Student: How does an antibody grip a site where greasy side chains lie among acids, lysines and the backbone of a strand? That is the problem posed by this ABM domain-containing protein from Enterobacterales.

The target: MHSLINVIAYITAKPGHETIVERALKVAEQAVQAEAGCQSYVLTQDIQQPRRYVMLECWSSQDALDTHMQQPPFKTLLAEIDGLAELEVVVTKTLAE

The starting antibody Fv: VH: QVQLQESGPGLVKPSETLSLTCTVSGFSIKGDNWHWVRQAPGKGLEWLGVILSSSFTFYNTPFTSRLTISVDTSKNQFSLKLSSVTAADTAVYYCARIFGGYFAHWGQGTLVTVSS VL: EIVLTQSPDFQSVTPKEKVTITCRASQSVDDDLHWYQQKPDQSPKLLIKHASELLSGIPSRFSGSGSGTDFTLTINSLEAEDAATYYCQQSFWLAITFGQGTKLEIK

Computed backbone of the complex, before any changes:
């Protein structure tokens, strides 16, 4: 069996742009659910840093993640938040017991 | 007062690599996305690509095999390399920053001529 | 890819006339369309963002309208300094694209 690919995407809105960034992220959250290989894609907010959003993602394979990054929901999100938020991405594999 | 300035050789021989650097002042390059746009003489504007704050890059389709955009945060610079150039790559090259969908900041542009 | 088609490509105009430039997108870009002015040997200058929002410091004779696929830039009373090339640009999604440009010259 292939290892699942986890993604922790940190999106930090610049001051004054939180509403626009959060809305764009919610649109992406809904649109990505239907993409092939999407196991989960959940928008969360850092409790102690309200301008920091975290997209918690799980993909069936690296190929599924690579395909997602070329699909309209992600490309639209990037265009909408450009200059309004900082993006940092960590990609992990699940450690087996 | 974000300022962008392109630098690099103004003349490049065919088949070689075009290399440009954009120096950003008045603003930290870290945490933002950085774009390259070009304009052939007498022609329109053409978006080349972007490097994201995450270091992911997205290149316009015609350039995917030849274009490299990179960042040097220690120098507050980002750069462009375009390999295997031809006369069709002769253009004014702009570095730029988007804010809210539109290009809010442009460099002054630098002409690169591809000629023998 | 979203193709932006401007009309006209070129127009020779008399001062104080009204000028209309159109930009048609190959698919909807909502209001994520922006207008630039470019004079010879200069970088582009933003005039209007998000279809209709005039930037501070830009003369009120400039206005923008439209949404979806059909957009218009209007100069209500042309000034000599408005001789330039005008571009539309969409930011609906990557890749970023520009219209081919509309050159205005003064008669």
């Amino acid at each position: 069996m292939h290892s699942l690919i986890n993604v922790i995407a940190y999106i930090t809105a610049k001051p004054g742009h939180e509403t626009i960034v959060e809305r764009a992220l919610k649109v992406a959250e809904q649109a990505v659910q239907a993409e092939a290989g999407c196991q989960s894609y959940v928008l969360t907010q850092d409790i102690q840093q309200p301008r920091r959003y975290v997209m918690l993602e799980c993909w069936s394979s690296q190929d599924a993640l690579d395909t997602h990054m070329q699909q309209p929901p992600f490309k639209t999100l990037l265009a909408e938040i450009d200059g309004l938020a900082e993006l940092e991405v960590v990609v992990t594999k699940t450690l087996a017991e | 007062q974000v300022q962008l300035q392109e630098s690099g050789p103004g003349l490049v021989k065919p088949s070689e690599t075009l290399s440009l650097t954009c120096t950003v002042s008045g603003f930290s390059i870290k945490g933002d996305n950085w774009h390259w746009v070009r304009q052939a003489p007498g022609k329109g504007l053409e978006w080349l690509g972007v490097i994201l704050s995450s270091s992911f890059t997205f290149y316009n389709t015609p350039f995917t095999s030849r274009l490299t955009i990179s960042v040097d945060t220690s120098k507050n610079q980002f750069s462009l390399k375009l390999s295997s150039v031809t006369a069709a790559d002769t253009a004014v090259y702009y570095c730029a920053r988007i804010f809210g969908g539109y290009f809010a900041h442009w460099g002054q542009g630098t002409l690169v001529t591809v000629s023998s | 890819e979203i193709v932006l088609t401007q009309s006209p490509d070129f127009q020779s105009v008399t001062p104080k006339e009204k000028v209309t430039i159109t930009c048609r997108a190959s698919q909807s870009v909502d209001d994520d369309l922006h207008w630039y002015q470019q004079k010879p040997d200069q970088s582009p200058k933003l005039l209007i963002k998000h279809a209709s929002e005039l930037l501070s410091g830009i003369p009120s004779r400039f206005s923008g309208s439209g949404s979806g696929t059909d957009f218009t830039l209007t100069i209500n009373s042309l000034e000599a300094e408005d001789a330039a090339t005008y571009y539309c640009q969409q930011s609906f999604w990557l890749a970023i694209t520009f219209g081919q440009g509309t050159k205005l010259e003064i008669k």

Tutor: It must cover nonpolar surface while accommodating charges and hydrogen bonds. Every structure and change in binding here is computed, not measured. Numbering runs sequentially along each chain, and each round modifies the template, the best design so far.

Student: Is binding worse or better with heavy-chain D32H?

Tutor: Far worse, by prediction. In CDR-H1, D32 forms a salt bridge with target K14, though it also lies near the like charge of target D82. The histidine variant has no reliable pose, so blaming the missing charge pair is an inference. The template stays.

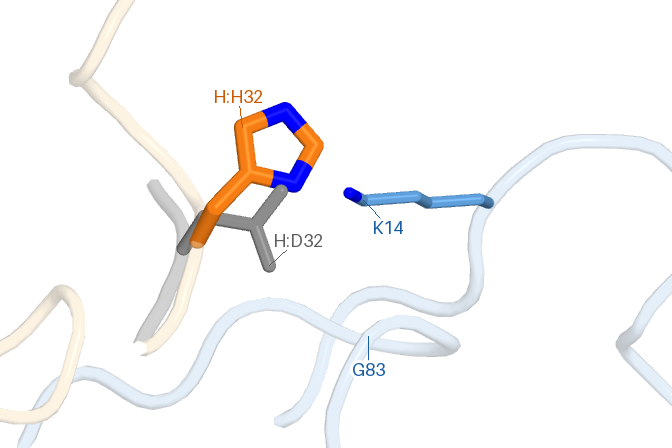
Heavy-chain D32H near target K14 and G83, with the old side chain gray, the new one orange and target residues blue. Here and below, any dashes link polar atoms that lie close in one sampled model; the description keeps to bonds found in a majority of the models.

Student: Following heavy-chain S53F and F58L plus light-chain W93V, how does the binder compare with the template?

Tutor: It is predicted to bind far worse. Heavy-chain position 53 trades a hydrogen bond to the target's L87 backbone for packing against E86 and L87, while neighboring S54 loses its hold on L87. Heavy-chain position 58 leaves target M69, F74 and L78 for K75, and the smaller light-chain valine misses target P72. No single substitution can be blamed, and none is kept.

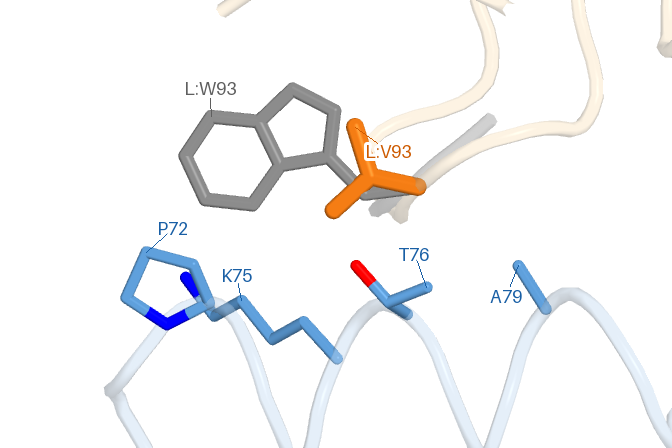
Light-chain W93V with target P72, K75, T76 and A79.

Student: Could light-chain L94E weaken the interaction?

Tutor: Yes, it is expected to weaken it greatly. This CDR-L3 leucine rests against target K75 and L78. The variant cannot be placed with confidence, but a carboxylate probably suits that nonpolar contact poorly, even beside a lysine. Leucine stays.

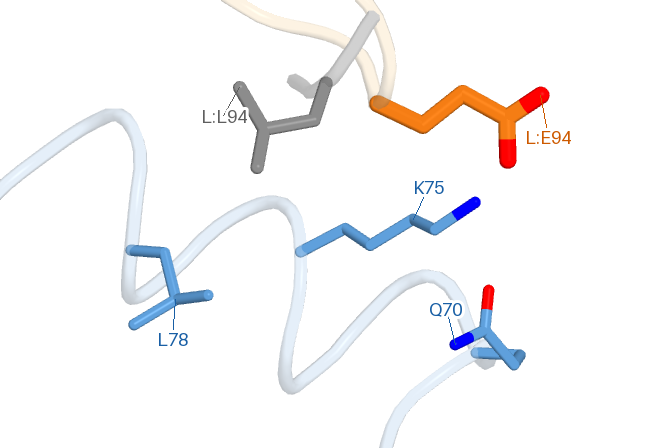
Light-chain L94E with target Q70, K75 and L78.

Student: Explain briefly how heavy-chain L52F changes binding.

Tutor: It boosts predicted binding and joins the template. In CDR-H2, leucine touches target L78, whereas phenylalanine lies against L87. Heavy-chain S53 loses its hydrogen bond, S54 bonds differently to target L87 and meets E88, and heavy-chain F56 reaches target F74. The benefit may come from the whole loop resettling.

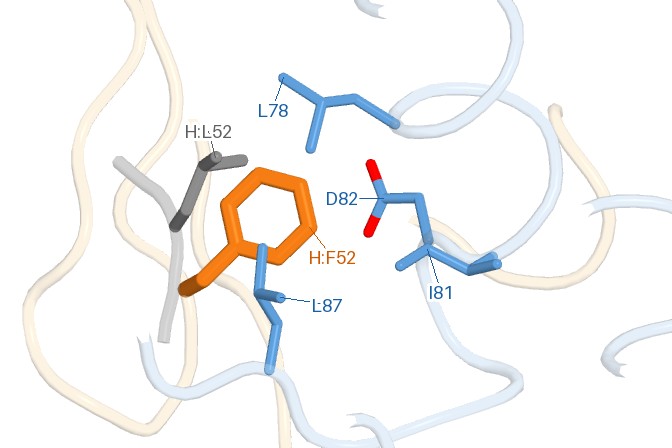
Heavy-chain L52F with target L78, I81, D82 and L87.

Student: Would heavy-chain F56M be a gain or a loss?

Tutor: A large predicted loss, so the template stands. The CDR-H2 ring spans target F74, L78, L87 and V89, while methionine retains only the first two. Heavy-chain S54 and F58 lose contacts too, suggesting that the ring supports this particular loop arrangement.

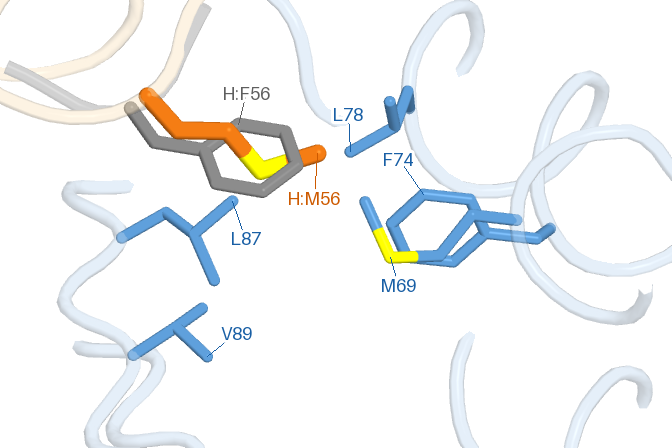
Heavy-chain F56M with target M69, F74, L78, L87 and V89.

Student: Is binding increased, decreased or unchanged by light-chain F92S?

Tutor: Decreased, in the model, so F92 remains. Either CDR-L3 residue only grazes target T76 and A79, but with serine, light-chain W93 loses contact with T76. The phenylalanine may help position its neighbor.

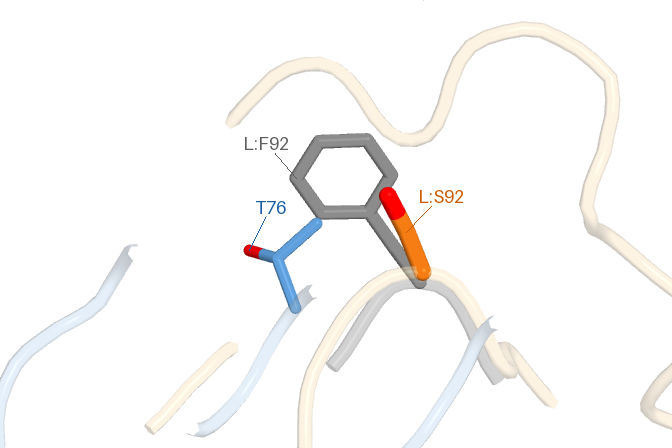
Light-chain F92S with target T76.

Student: Is binding worse or better with heavy-chain I98K?

Tutor: The prediction is far worse, and I98 stays. This CDR-H3 isoleucine sits against target D82. Lysine offers an opposite charge, yet no dependable pose emerges. Perhaps it cannot fit around an aspartate already hydrogen-bonded by heavy-chain N33 and H35.

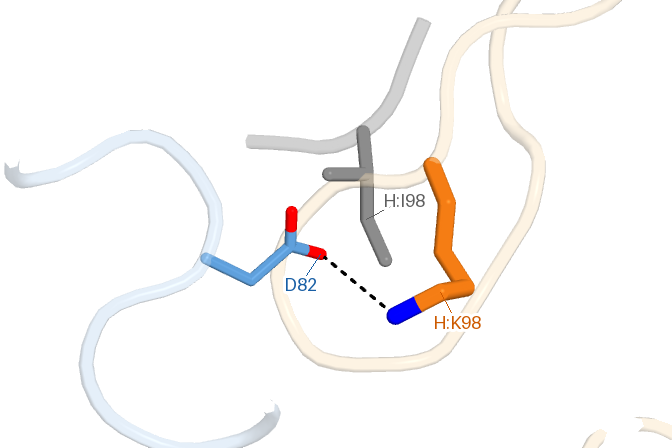
Heavy-chain I98K with target D82.

Student: Following light-chain W93E, how does the binder compare?

Tutor: It is predicted to bind better and becomes the template. The CDR-L3 tryptophan covers target P72, K75 and T76, while glutamate touches only K75. An acid near that lysine may be favorable, although no salt bridge appears.

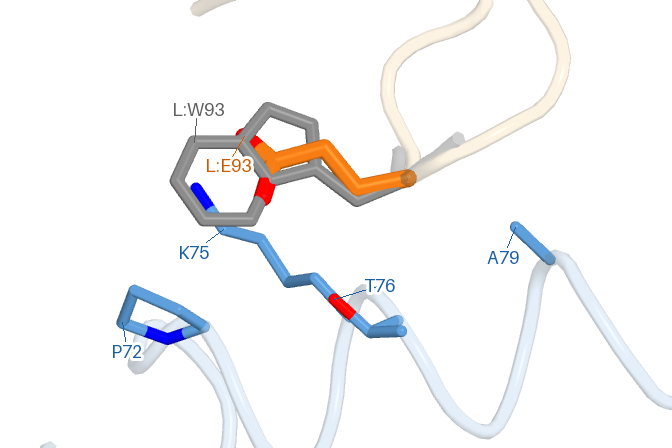
Light-chain W93E with target P72, K75, T76 and A79.

Student: Could heavy-chain D32L, S54I and F58P together weaken the interaction?

Tutor: Yes, severe weakening is predicted, and all are dropped. In the template, D32 pairs with target K14, S54 hydrogen-bonds to the target's L87 backbone, and F58 leans on target K75 and L78. All those contacts are at risk, and proline may distort the backbone, but without a trustworthy pose the cause stays open.

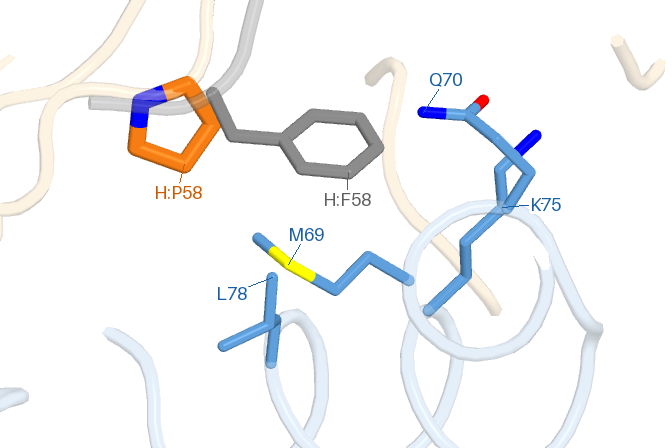
Heavy-chain F58P with target M69, Q70, K75 and L78.

Student: How does light-chain D32K change binding?

Tutor: It leaves predicted binding about as is. The CDR-L1 aspartate has no consistent target contact. Lysine reaches target E80 without forming a salt bridge, which apparently adds little, so the template is unchanged.

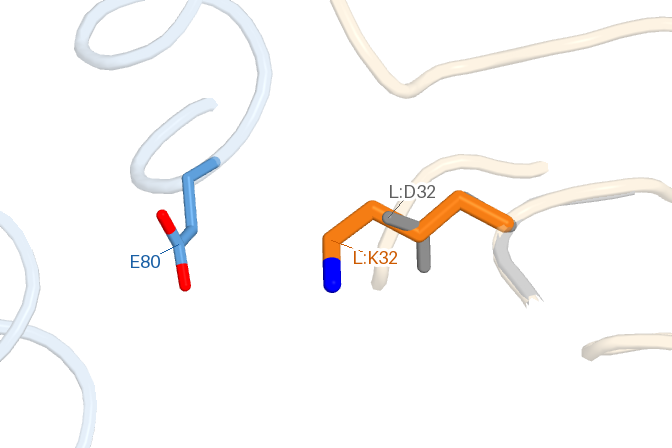
Light-chain D32K with target E80.

Student: With light-chain E93 now present, would heavy-chain F56M be a gain or a loss?

Tutor: A predicted loss, so it is not adopted. Methionine keeps target M69, F74 and L78 but gives up L87 and V89. Heavy-chain F52 and F58 also lose packing, which new backbone hydrogen bonds from heavy-chain S54 and G100 seemingly cannot offset.

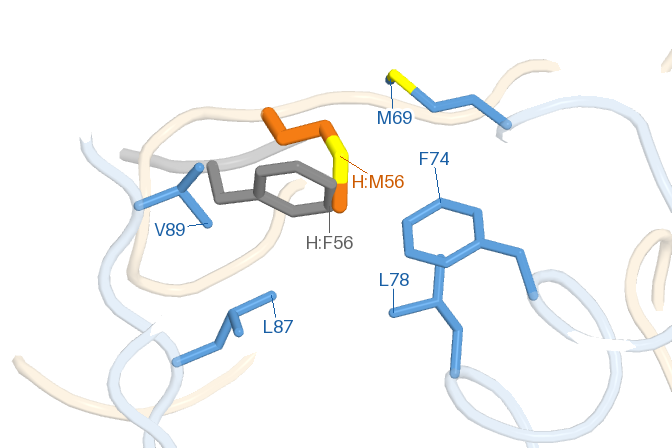
Heavy-chain F56M with target M69, F74, L78, L87 and V89.

Student: Classify the joint effect of heavy-chain G31S, D32H and F52L on binding.

Tutor: Sharply decreased, by prediction, so the template holds. There, the G31 backbone hydrogen-bonds to target E86, D32 pairs with target K14, and F52 touches target E86 and L87. The variant's pose is uncertain. D32H is a suspect, given the first round, but is not isolated here.

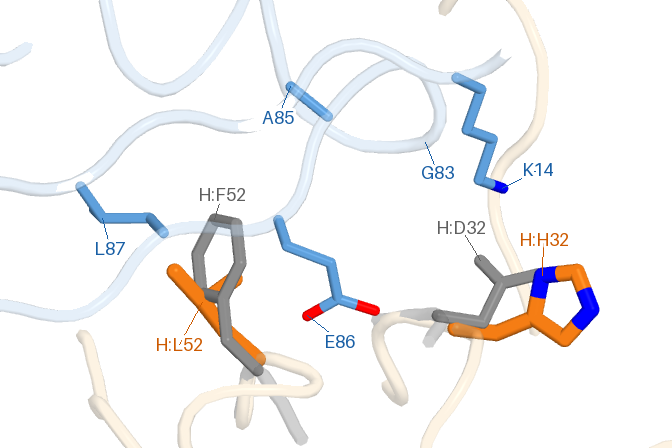
Heavy-chain F52L and D32H with target K14, G83, A85, E86 and L87.

Student: Is binding worse or better with heavy-chain R97Y?

Tutor: Far worse, as modelled, so arginine stays. This CDR-H3 residue sits near the like charge of target K14, and tyrosine replaces that apparent repulsion with a hydrogen bond. The contacts do not explain the result, though arginine might support the loop's shape.

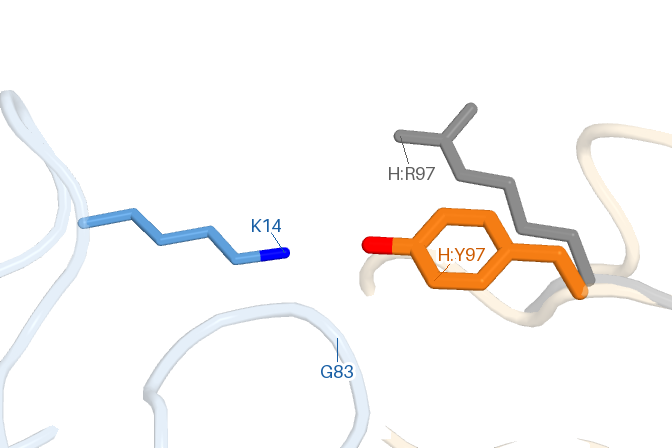
Heavy-chain R97Y with target K14 and G83.

Student: Following heavy-chain F52L and F56M plus light-chain D32K, how does the binder compare?

Tutor: It is predicted to bind better, and all three enter the template. Light-chain K32 now forms a salt bridge with target E80. Heavy-chain L52 returns to target L78, and M56 touches only target M69. Heavy-chain S54 regains backbone pairing with target L87, while F58 shifts from target K75 to F74.

Separately, F56M hurts, D32K is neutral, and F52L undoes an earlier gain. The substitutions therefore seem to depend on one another, and the credit belongs to the combination.

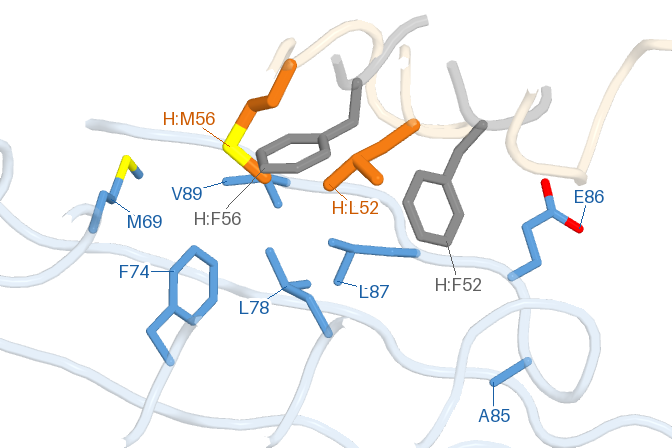
Heavy-chain F56M and F52L with target M69, F74, L78, A85, E86, L87 and V89.

Student: Could heavy-chain F58M weaken the interaction?

Tutor: Unlikely; it is expected to stay similar. Methionine keeps target L78 and exchanges F74 for K75, while heavy-chain S54 and light-chain L94 gain packing. Another sizeable nonpolar residue seems acceptable at this CDR-H2 position, but the template retains F58.

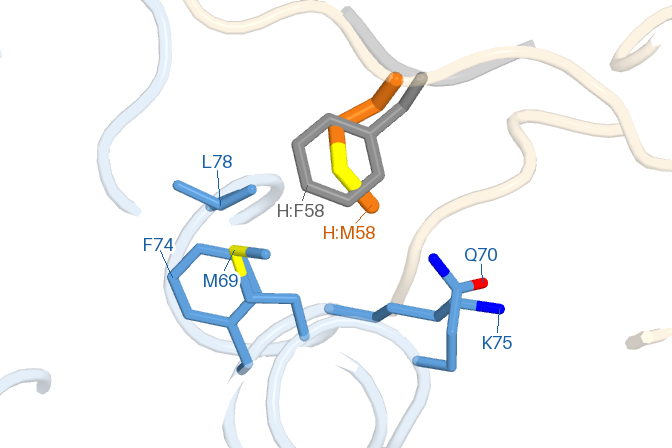
Heavy-chain F58M with target M69, Q70, F74, K75 and L78.

Student: How does light-chain S91K change binding?

Tutor: It erodes predicted binding severely and is set aside. The CDR-L3 serine only brushes target A79 and E80. Lysine adds a hydrogen bond to the A79 backbone and a salt bridge with target D82. However, heavy-chain G100 loses its backbone bond to D82, and light-chain K32 and E93 lose packing against target E80 and T76, respectively. The long side chain appears to disrupt more than it supplies.

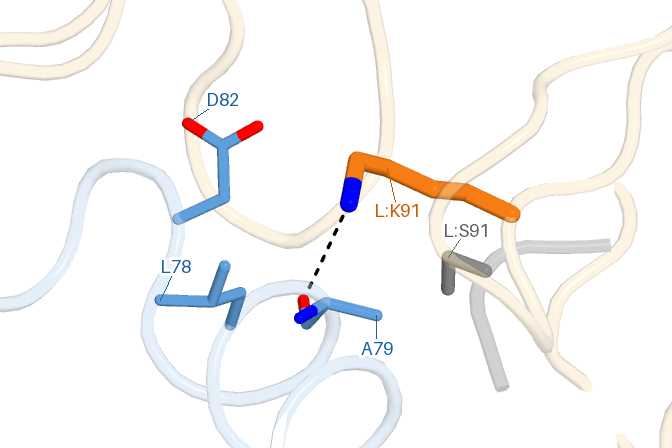
Light-chain S91K with target L78, A79 and D82.

Student: Would light-chain S91I be a gain or a loss?

Tutor: A predicted loss, so serine stays. Isoleucine settles against target A79, but the salt bridge between light-chain K32 and target E80 disappears. Both larger replacements disturb neighboring contacts, which suggests that space is limited.

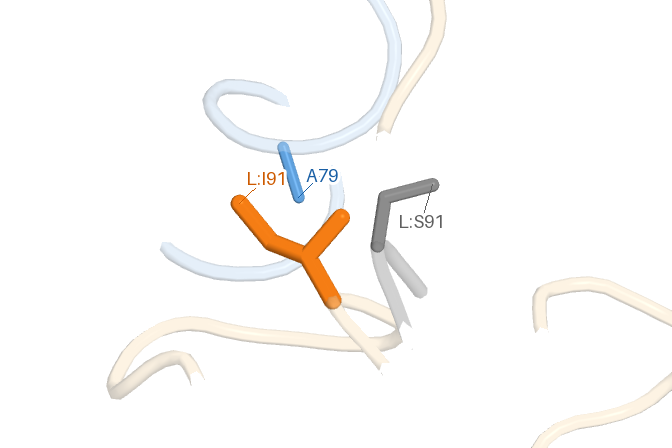
Light-chain S91I with target A79.

Student: Which design is best overall?

Tutor: The one from round fourteen, predicted to bind far better than the start, with a confidently modelled interface. It carries heavy-chain F56M and light-chain D32K and W93E, with heavy-chain position 52 back at leucine.

Its sequence: VH: QVQLQESGPGLVKPSETLSLTCTVSGFSIKGDNWHWVRQAPGKGLEWLGVILSSSMTFYNTPFTSRLTISVDTSKNQFSLKLSSVTAADTAVYYCARIFGGYFAHWGQGTLVTVSS VL: EIVLTQSPDFQSVTPKEKVTITCRASQSVDDKLHWYQQKPDQSPKLLIKHASELLSGIPSRFSGSGSGTDFTLTINSLEAEDAATYYCQQSFELAITFGQGTKLEIK

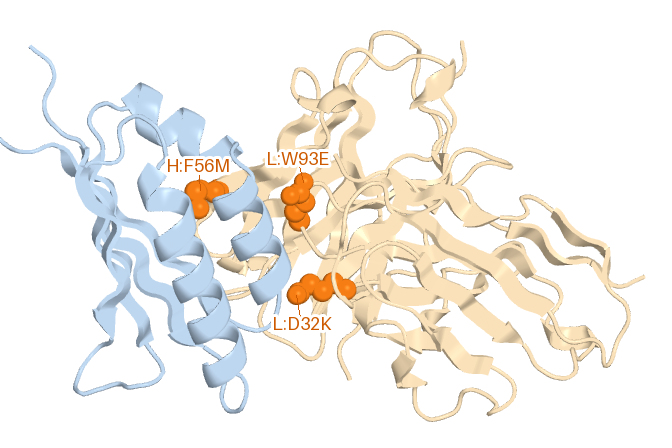
The whole final complex, with the target pale blue, the binder pale orange and side chains that differ from the start as orange spheres.

Student: What does this target want from a binder?

Tutor: The predictions favor nonpolar residues at heavy-chain 52, 56 and 58 and light-chain 94, covering target M69, F74 and L78. Heavy-chain 52 and 56 seem best chosen together: two phenylalanines, or leucine and methionine accompanied by light-chain K32 facing target E80. They also favor acids at heavy-chain 32 and light-chain 93, near target K14 and K75, respectively.

The best model surrounds target D82 with heavy-chain N33, H35, I98 and G100, lays heavy-chain F99 against target H17, G83 and L84, and bonds heavy-chain S53 and S54 to the target's L87 backbone.

The predictions favor keeping heavy-chain R97 and light-chain F92, and avoiding bulk at light-chain 91, lysine at heavy-chain 98 and glutamate at light-chain 94. An opposite charge nearby is not enough when a substitution disturbs the surrounding fit.